# A Nanobody on a JAB Domain: Reading the Interface

## The covered surface

Let's begin with the target, a JAB domain-containing protein, and with the patch of it that our binder covers. Two helical stretches and the loops beside them form a mostly oily surface, with a few charged residues among the greasy ones. Many JAB-domain proteins are zinc-dependent enzymes that cut ubiquitin-like proteins from their partners. The binder is a nanobody, a single antibody domain that reaches its target largely through three loops, CDR1, CDR2 and CDR3. Everything here, structures and outcomes alike, is a computed prediction; no assay stands behind it.

Target sequence: MWKQEAEKHFQGCKPAEGCGLLAEKDGKEFFWPCKNLASHLDVEITFAIDPLDYAACEDSGAEVLAVIHSHVEGGAEPSEADKKNCRIFMLDWYIYSIQDDNWHYMETELC

Starting nanobody: EVQLVESGGGLVQAGGSLRLSCVASGITIDNQYMAWYRQPPGNERDWVATIIGDSTLYADSVKGRFTVSRDNAKNTLYLQMNSLEPEDTATYYCWDFAGNIWGQGTLVTVSS

Here is the predicted structure of the unmutated complex.
Amino acid sequence: MWKQEAEKHFQGCKPAEGCGLLAEKDGKEFFWPCKNLASHLDVEITFAIDPLDYAACEDSGAEVLAVIHSHVEGGAEPSEADKKNCRIFMLDWYIYSIQDDNWHYMETELC
Amino acid sequence: EVQLVESGGGLVQAGGSLRLSCVASGITIDNQYMAWYRQPPGNERDWVATIIGDSTLYADSVKGRFTVSRDNAKNTLYLQMNSLEPEDTATYYCWDFAGNIWGQGTLVTVSS
Repeated sequence: MWKQEAEKHFQGCKPAEGCGLLAEKDGKEFFWPCKNLASHLDVEITFAIDPLDYAACEDSGAEVLAVIHSHVEGGAEPSEADKKNCRIFMLDWYIYSIQDDNWHYMETELC
Repeated sequence: EVQLVESGGGLVQAGGSLRLSCVASGITIDNQYMAWYRQPPGNERDWVATIIGDSTLYADSVKGRFTVSRDNAKNTLYLQMNSLEPEDTATYYCWDFAGNIWGQGTLVTVSS
């Protein structure tokens, strides 16, 4: 299940937020781990998916379904930055709260 | 079809400046997620800068020296490079999220 793989990746990214993609190939969904280019010290951008990882996912022939990232502290509710990025990426959005061990989902149309 | 064309590279002395351009066609770059990467001779491609909407992020090695910006009227992404050092020598590529496409690259050579 892709959520368990995502949670493992996010634990390894601390203290920074982790990120990745929900992807699909041949009818199967999977987690595609990505490098977060932002550090926990950056103010305006809390995470930024490395373009190389995004490109590699699409070049593998997978379809990107959603962006996934973690909150290290606090709940899974999207920040204003998360909502803005959801609108820019035009993809569905998942957030995992490491602190609360729960998920939040946003459809791209509701951003 | 979506295309990105980089230009503005060349030979420059250390301490100098260059501005790279990435002209997009087939898409509008307004508000888009775009990035600059570079590939030093004989090395892997390295991230340089990202722009997402109005927000920017830079690799530590270029922070304070390089500035990414866009001009929506010209559909062009820029990389202003100041205080250039020999280790900035590389082929510079732009990338666009929406098209998932790279340009052909433009070579920057910084001599001491």

Residues are numbered sequentially along each chain as shown. On the target, one helical stretch supplies Pro51, Leu52, Tyr54, Ala55 and Glu58, and the other supplies Lys84, Asn85, Ile88 and Phe89. The loops add Leu37, Ala38, Leu41, Val43, Ile45, Ala48, Ile49 and Asp50, among others. In the starting design, binder CDR2 lies over the Leu37 to Ile45 loop and reaches Ile88, while CDR3 covers Pro51, Tyr54, Glu58 and Phe89. Binder Tyr33, in CDR1, packs on Phe89 and hydrogen-bonds to the backbone of Ile49.

As each mutation comes up, try to guess its outcome before reading on.

## CDR3 against Pro51

The first mutant carries one mutation in CDR3, Trp95Leu. It is predicted to bind better than the starting design, so it becomes the current lead. Trp95 packs on the target's Pro51, and the smaller Leu95 still does. Around it, binder Tyr33 picks up Ala48 and binder Phe97 picks up Pro51, while binder Ile52 loses Ile88 and Asn100 loses its packing on Tyr54 and Ala55. Perhaps the smaller side chain lets its neighbours settle differently, but with contacts both gained and lost, the explanation is only partial.

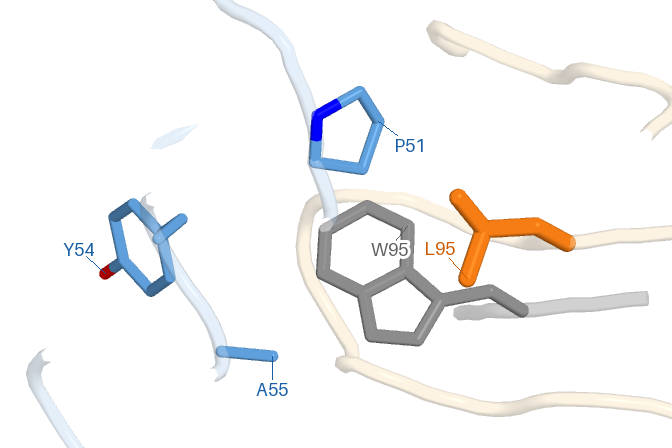
Trp95Leu in close-up, with the old side chain in gray, the new one in orange and target residues Pro51, Tyr54 and Ala55 in blue. Dashes in these pictures mark polar contacts in a single prediction; the description keeps to bonds found in a majority of the models.

## CDR1 and CDR2 over the loop

Next come two mutations together, Tyr33Ile in CDR1 and Leu57Phe in CDR2. This mutant ranks far worse, and the current lead stays. In the lead, Tyr33 packs on Ala48 and Pro51 and hydrogen-bonds to the backbone of Ile49, while Leu57 packs on Leu37, Ala38, Asp42 and Ile45. The model offers no reliable placement for either new side chain. One likely cost is that isoleucine has no polar group to replace tyrosine's hydrogen bond, though the pair cannot be separated.

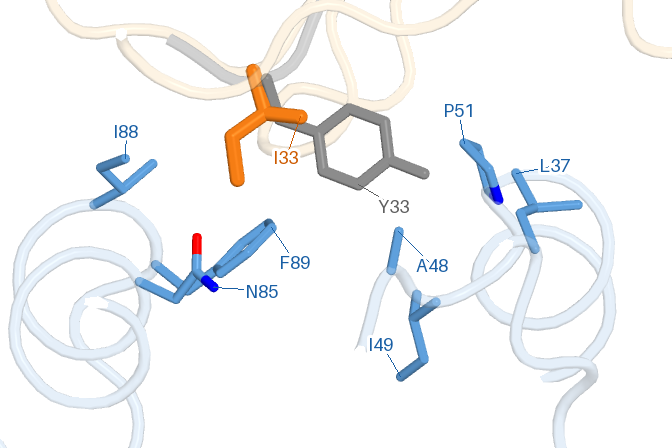
Tyr33Ile, laid onto the earlier design's pose, with target residues including Ala48, Ile49, Pro51 and Phe89.

Now a single CDR2 mutation, Ile52Glu. It is expected to be a weaker binder than the current lead, and it is not kept. Ile52 packs on the target's Ile45; Glu52 gives that up and only grazes Asn85, Ile88 and Phe89. Elsewhere, binder Leu57 exchanges Asp42 and Ile45 for Leu41 and Val43, Tyr33 loses Ala48, and Asn100 gains Ala55. A plausible reading is that, in this setting, a charged side chain gives up an oily contact and gets little back.

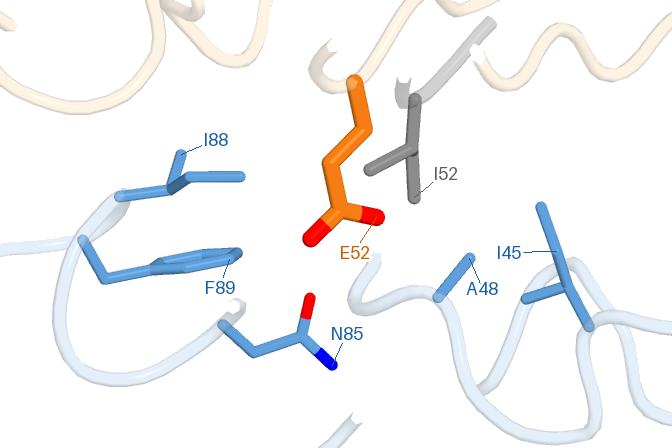
Ile52Glu in close-up, with target residues Ile45, Ala48, Asn85, Ile88 and Phe89.

The next mutant combines Ser55Ile and Leu57Asn in CDR2 with Asn100Arg in CDR3. It ranks worse, so the lead is unchanged. Arg100 looks busy: it forms a salt bridge with the target's Glu58 and both hydrogen-bonds to and packs on Tyr54, where Asn100 merely brushes Ala55. Ile55 packs on Ile45, just as Ser55 does. Binder Tyr33 and Ile52 also gain Ile49 and Ala48. But Asn57 keeps only Ala38 of Leu57's four partners. Polar asparagine probably suits this oily spot poorly, although three mutations share the result.

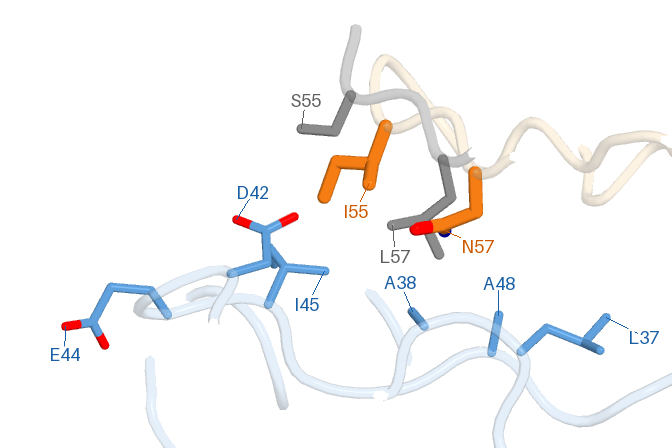
Leu57Asn and Ser55Ile in close-up, with target residues including Leu37, Ala38, Asp42 and Ile45.

Two CDR2 mutations follow, Ile52Leu and Leu57Ala. Together they are predicted to bind far worse, and neither is carried forward. Before the change, Ile52 packs on Ile45 and Leu57 on Leu37, Ala38, Asp42 and Ile45. Afterwards, neither position can be modelled with confidence, so there are no new contacts to interpret. Alanine's small side chain can cover less of the loop than leucine's, which may contribute.

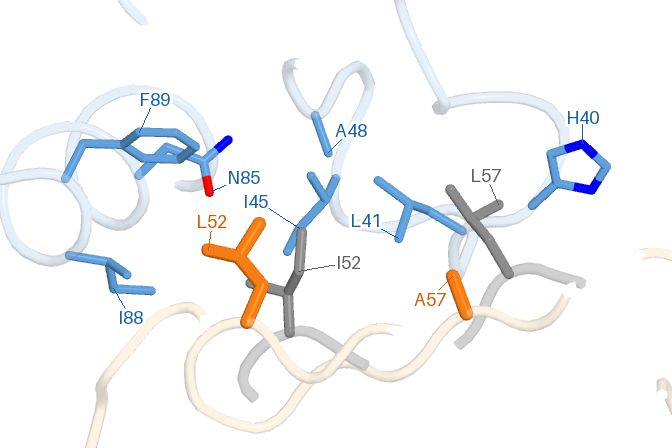
Leu57Ala and Ile52Leu in close-up, with target residues including Leu41, Ile45, Ala48 and Ile88.

Staying in CDR2, we take three mutations at once: Gly53Asp, Thr56Ile and Leu57Val. The mutant is expected to be a weaker binder, and the lead stands. Asp53 does gain a salt bridge with the target's Lys84, which Gly53 only approaches. Ile56 remains at the margin near Glu44 and Ile45, much as Thr56 sits beside Ile45. Val57 holds on to Ile45 but loses Leu37, Ala38 and Asp42. Valine is shorter than leucine, so lost oily coverage may outweigh the new charge pair; the combination leaves that unproven.

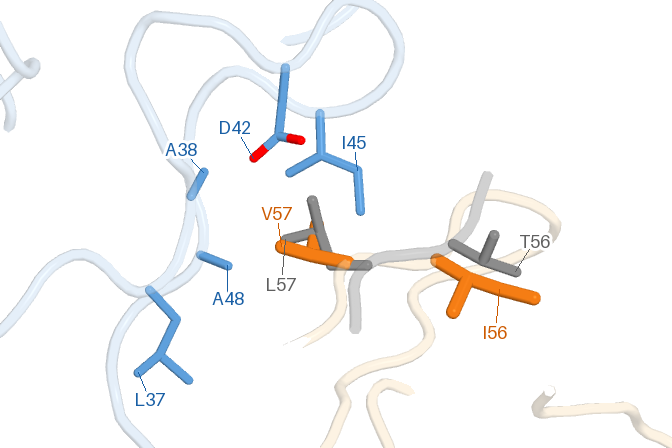
Leu57Val and Thr56Ile in close-up, with target residues Leu37, Ala38, Asp42, Ile45 and Ala48.

## Tyr33 and the CDR3 tip

Here CDR1 and CDR3 change together: Tyr33Phe, Phe97Val and Ala98Val. This mutant ranks far worse, and the lead is retained. Tyr33 has its Ala48 and Pro51 packing and its bond to the Ile49 backbone; Phe97 packs on Pro51, Tyr54 and Phe89; Ala98 sits loosely by Ile88. None of the three replacements has a dependable modelled position. Phenylalanine keeps tyrosine's ring but lacks its hydroxyl, so the hydrogen bond cannot survive. That is one probable cost among three mutations.

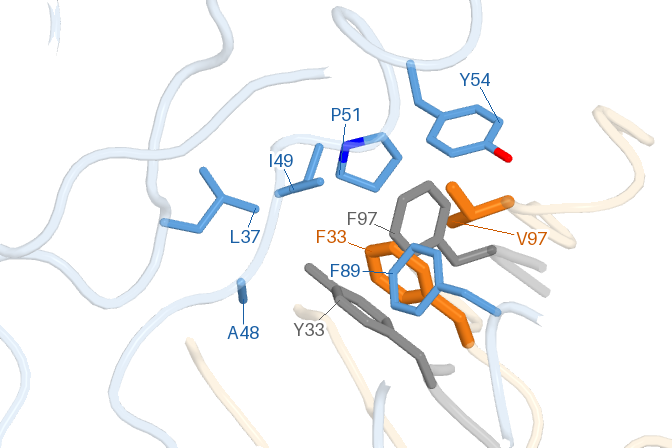
Tyr33Phe and Phe97Val in close-up, with target residues including Ile49, Pro51, Tyr54 and Phe89.

The same stretch of CDR3 returns with Phe97Leu and Ala98Tyr. This pair is predicted to bind better, and both mutations enter the new current lead. Leu97 keeps only Phe89 from Phe97's set of Pro51, Tyr54 and Phe89. Next door, Tyr98 packs on the target's Tyr54, whereas Ala98 has only a loose approach to Ile88. The large aromatic side chain at 98 may make up for what the smaller one at 97 gives away, but the two are not tested apart.

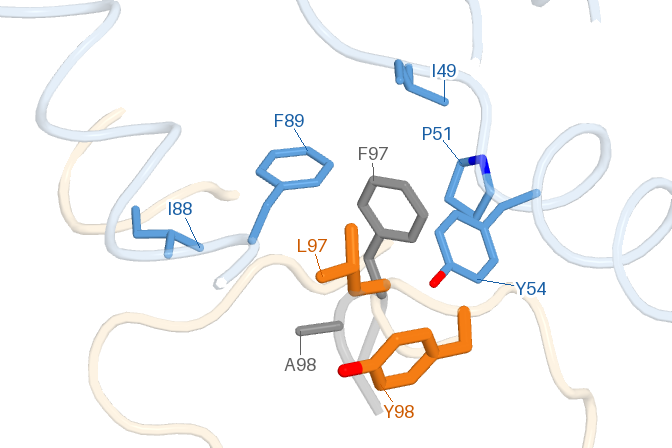
Phe97Leu and Ala98Tyr in close-up, with target residues including Pro51, Tyr54, Ile88 and Phe89.

Three mutations come next: Gln32Ser in CDR1, with Leu95Trp and Asn100His in CDR3. The mutant ranks better, and all three are carried forward, which restores the starting tryptophan at 95. Trp95 packs on Pro51, where Leu95 in this lead packs on Leu52. His100 hydrogen-bonds to and packs on Glu58, while Asn100 has no steady partner. Ser32, like Gln32, stays at the fringe of Ile88. Nearby, binder Tyr33 adds Ile49, Ile52 loses Ile45, and Tyr98 trades Tyr54 for Met90 and a hydrogen bond to the backbone of Ile88. A polar histidine facing an acidic glutamate is a reasonable part of the gain, though no single mutation can claim it.

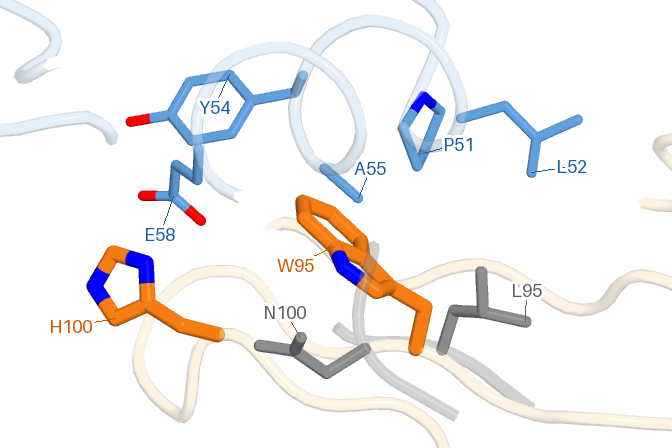
Leu95Trp and Asn100His in close-up, with target residues Pro51, Leu52, Tyr54, Ala55 and Glu58.

## CDR2 between the loop and Ile88

Now Ile52Glu comes back, alone, on this changed background. This time it is expected to be a stronger binder, and it joins the current lead. Ile52 here packs on Ile88, and Glu52 does too. Elsewhere binder Ala35 gains Pro51, Trp47 and Leu57 both gain Leu41, and Ser55 loses Ile45. In the earlier attempt glutamate gave up a contact with Ile45; here it keeps the one isoleucine has. That may explain why the cost disappears, but not clearly why the mutant improves.

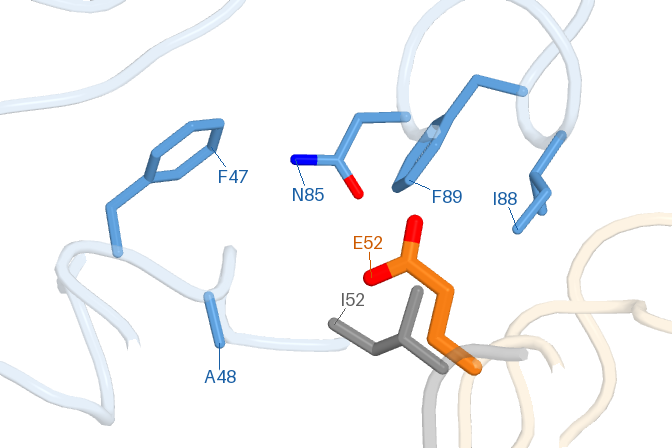
Ile52Glu in close-up on the later background, with target residues including Ala48, Asn85, Ile88 and Phe89.

The next mutant joins Tyr33Ser in CDR1 to Glu52Asp and Leu57Ile in CDR2. It is predicted to bind far worse, and the lead does not move. At stake are Tyr33's packing on Ile49, Pro51 and Phe89 and its bond to the Ile49 backbone, Glu52's contact with Ile88, and Leu57's cover over Leu37, Ala38, Leu41 and Val43. No new side chain is placed convincingly. Serine is polar but far smaller than tyrosine and has no ring to pack, a likely loss within a shared result.

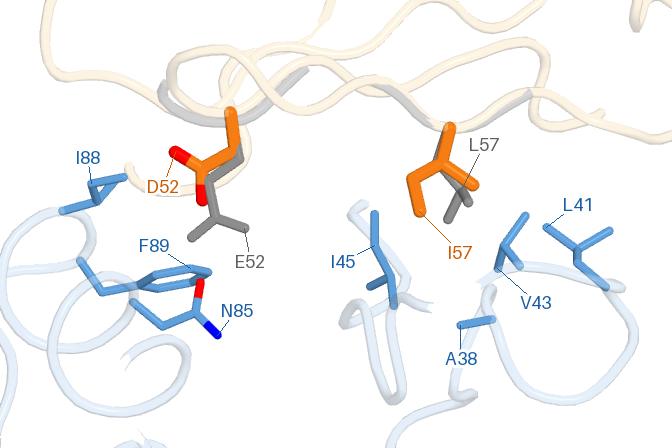
Leu57Ile and Glu52Asp, laid onto the earlier design's pose, with target residues including Leu41, Val43, Ile88 and Phe89.

Leu57Tyr then tests position 57 by itself. It ranks far worse, so leucine stays. Because nothing else changes, this drop belongs to the one mutation. Leu57 packs on Leu37, Ala38, Leu41 and Val43; Tyr57 keeps Leu41, adds Ile45 and loses the rest. Tyrosine is larger and carries a polar hydroxyl, and it probably suits this greasy stretch less well than compact leucine.

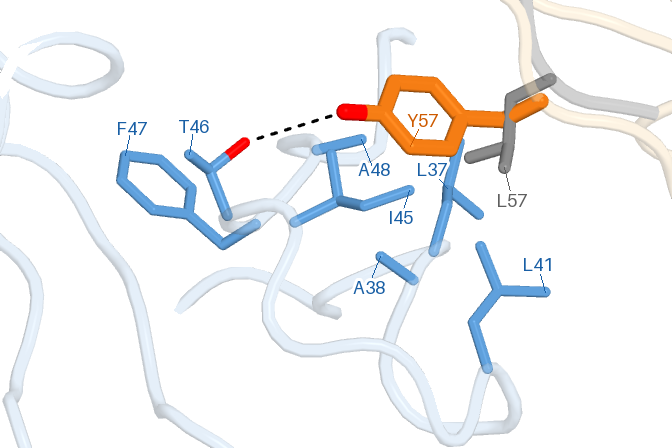
Leu57Tyr in close-up, with target residues including Leu37, Ala38, Leu41 and Ile45.

Three CDR2 mutations arrive together: Glu52Leu, Thr56Ile and Leu57Val. The mutant is expected to be a weaker binder and is set aside. Leu52 actually touches more, packing on Asn85, Ile88 and Phe89 where Glu52 has only Ile88. Ile56 still just skims Ile45, as Thr56 does. Val57, however, swaps all four of Leu57's partners for Ile45 alone. Binder Ser55 gains Ile45, and Trp47 loses Leu41. The shorter valine may again be leaving the loop less covered.

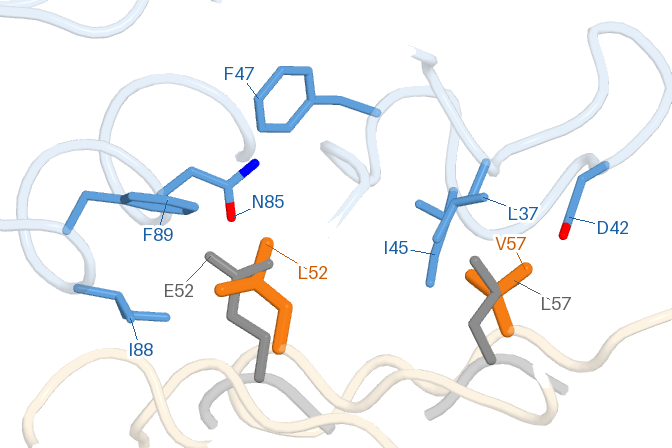
Leu57Val and Glu52Leu in close-up, with target residues including Leu37, Ile45, Ile88 and Phe89.

## Around Ile88 and Ile45

In CDR1, consider Asn31Arg alone. It ranks about level with the current lead, which therefore stays as it is. Both asparagine and arginine make only passing contact with the target's Ile88. With so little touching before or after, a flat result is unsurprising.

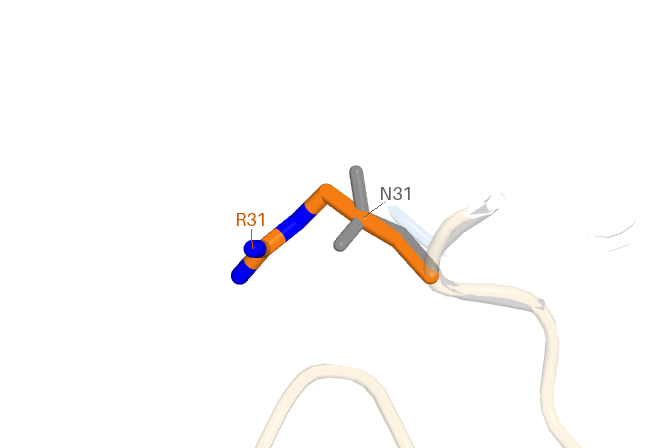
Asn31Arg in close-up, with no target residue close enough to be drawn.

Another triple mutant brings Thr56Phe and Tyr58Ala in CDR2 and Leu97Gly in CDR3. It is predicted to bind far worse, and none of it is kept. Thr56 and Tyr58 are only lightly engaged, near Ile45 and Leu41, while Leu97 packs on Tyr54 and Phe89. The new residues cannot be positioned reliably. Glycine has no side chain with which to replace leucine's packing, which is a likely part of the loss.

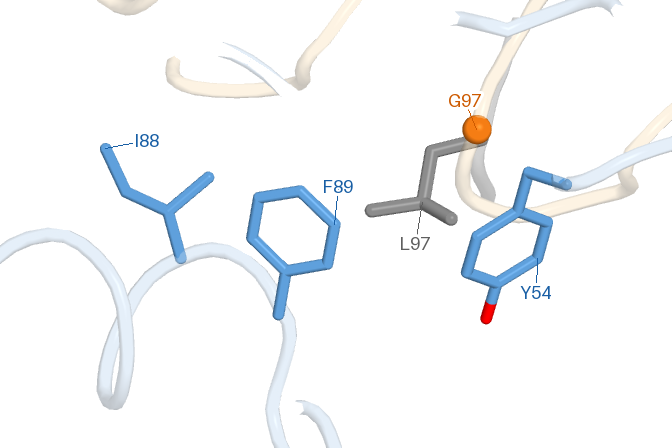
Leu97Gly, laid onto the earlier design's pose, with target residues Tyr54, Ile88 and Phe89.

Finally in this region, Ser55Trp changes CDR2 on its own. The mutant ranks worse, and serine remains. Ser55 lies loosely near Ile45 and Lys84, whereas Trp55 packs on Ile45. So a contact is gained while the prediction falls, and the contacts do not say why.

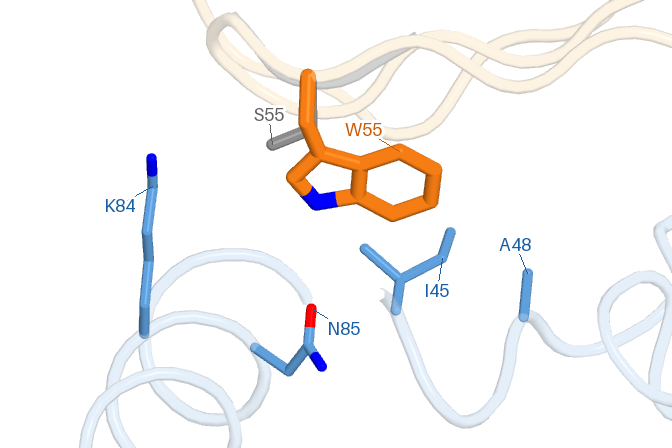
Ser55Trp in close-up, with target residues Ile45, Ala48, Lys84 and Asn85.

## The assembled interface

With every mutant considered, the overall best is the one that brought Ile52Glu onto the later background. It differs from the starting design by Gln32Ser, Ile52Glu, Phe97Leu, Ala98Tyr and Asn100His, and is predicted to bind far better.

Final design: EVQLVESGGGLVQAGGSLRLSCVASGITIDNSYMAWYRQPPGNERDWVATIEGDSTLYADSVKGRFTVSRDNAKNTLYLQMNSLEPEDTATYYCWDLYGHIWGQGTLVTVSS

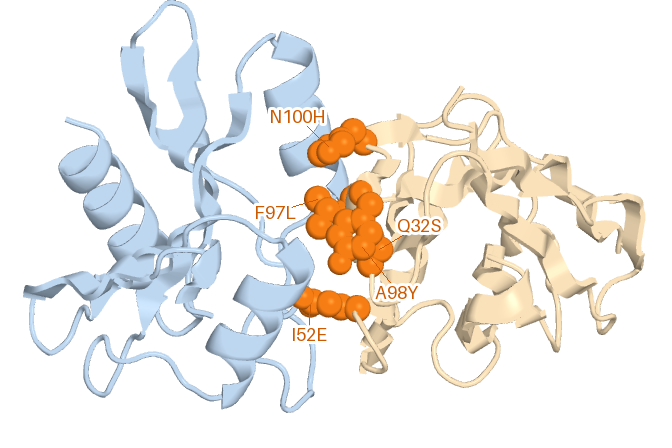
The whole final complex, with the target in pale blue, the binder in pale orange and the side chains that differ from the start as orange spheres.

## What this target wants from a binder

The predictions favor a tyrosine at binder position 33, which packs on Ile49, Pro51 and Phe89 and hydrogen-bonds to the Ile49 backbone. Isoleucine, phenylalanine and serine there all coincide with large losses, though always alongside other mutations.

At 57, they favor leucine over the target's Leu37 to Val43 stretch. Tyrosine fails there on its own; phenylalanine, asparagine, alanine, valine and isoleucine appear only in combinations that rank worse or far worse.

In CDR3, the favored set is an oily side chain at 95, a leucine at 97 against Tyr54 and Phe89, a tyrosine at 98 near Ile88 and Met90, and a histidine at 100 for Glu58. Leucine and tryptophan at 95 each do well in their own setting, and the credit at 97, 98 and 100 is shared.

Position 52 depends on context: glutamate hurts on one background and helps on another. Positions 31 and 55 offer little, since arginine at 31 changes nothing and tryptophan at 55 is a step down.

What to avoid, then, is trading leucine's cover at 57 for a new contact elsewhere. Salt bridges to Lys84 and Glu58 both appear in mutants that rank worse, so an added charge pair is no guarantee of a better prediction.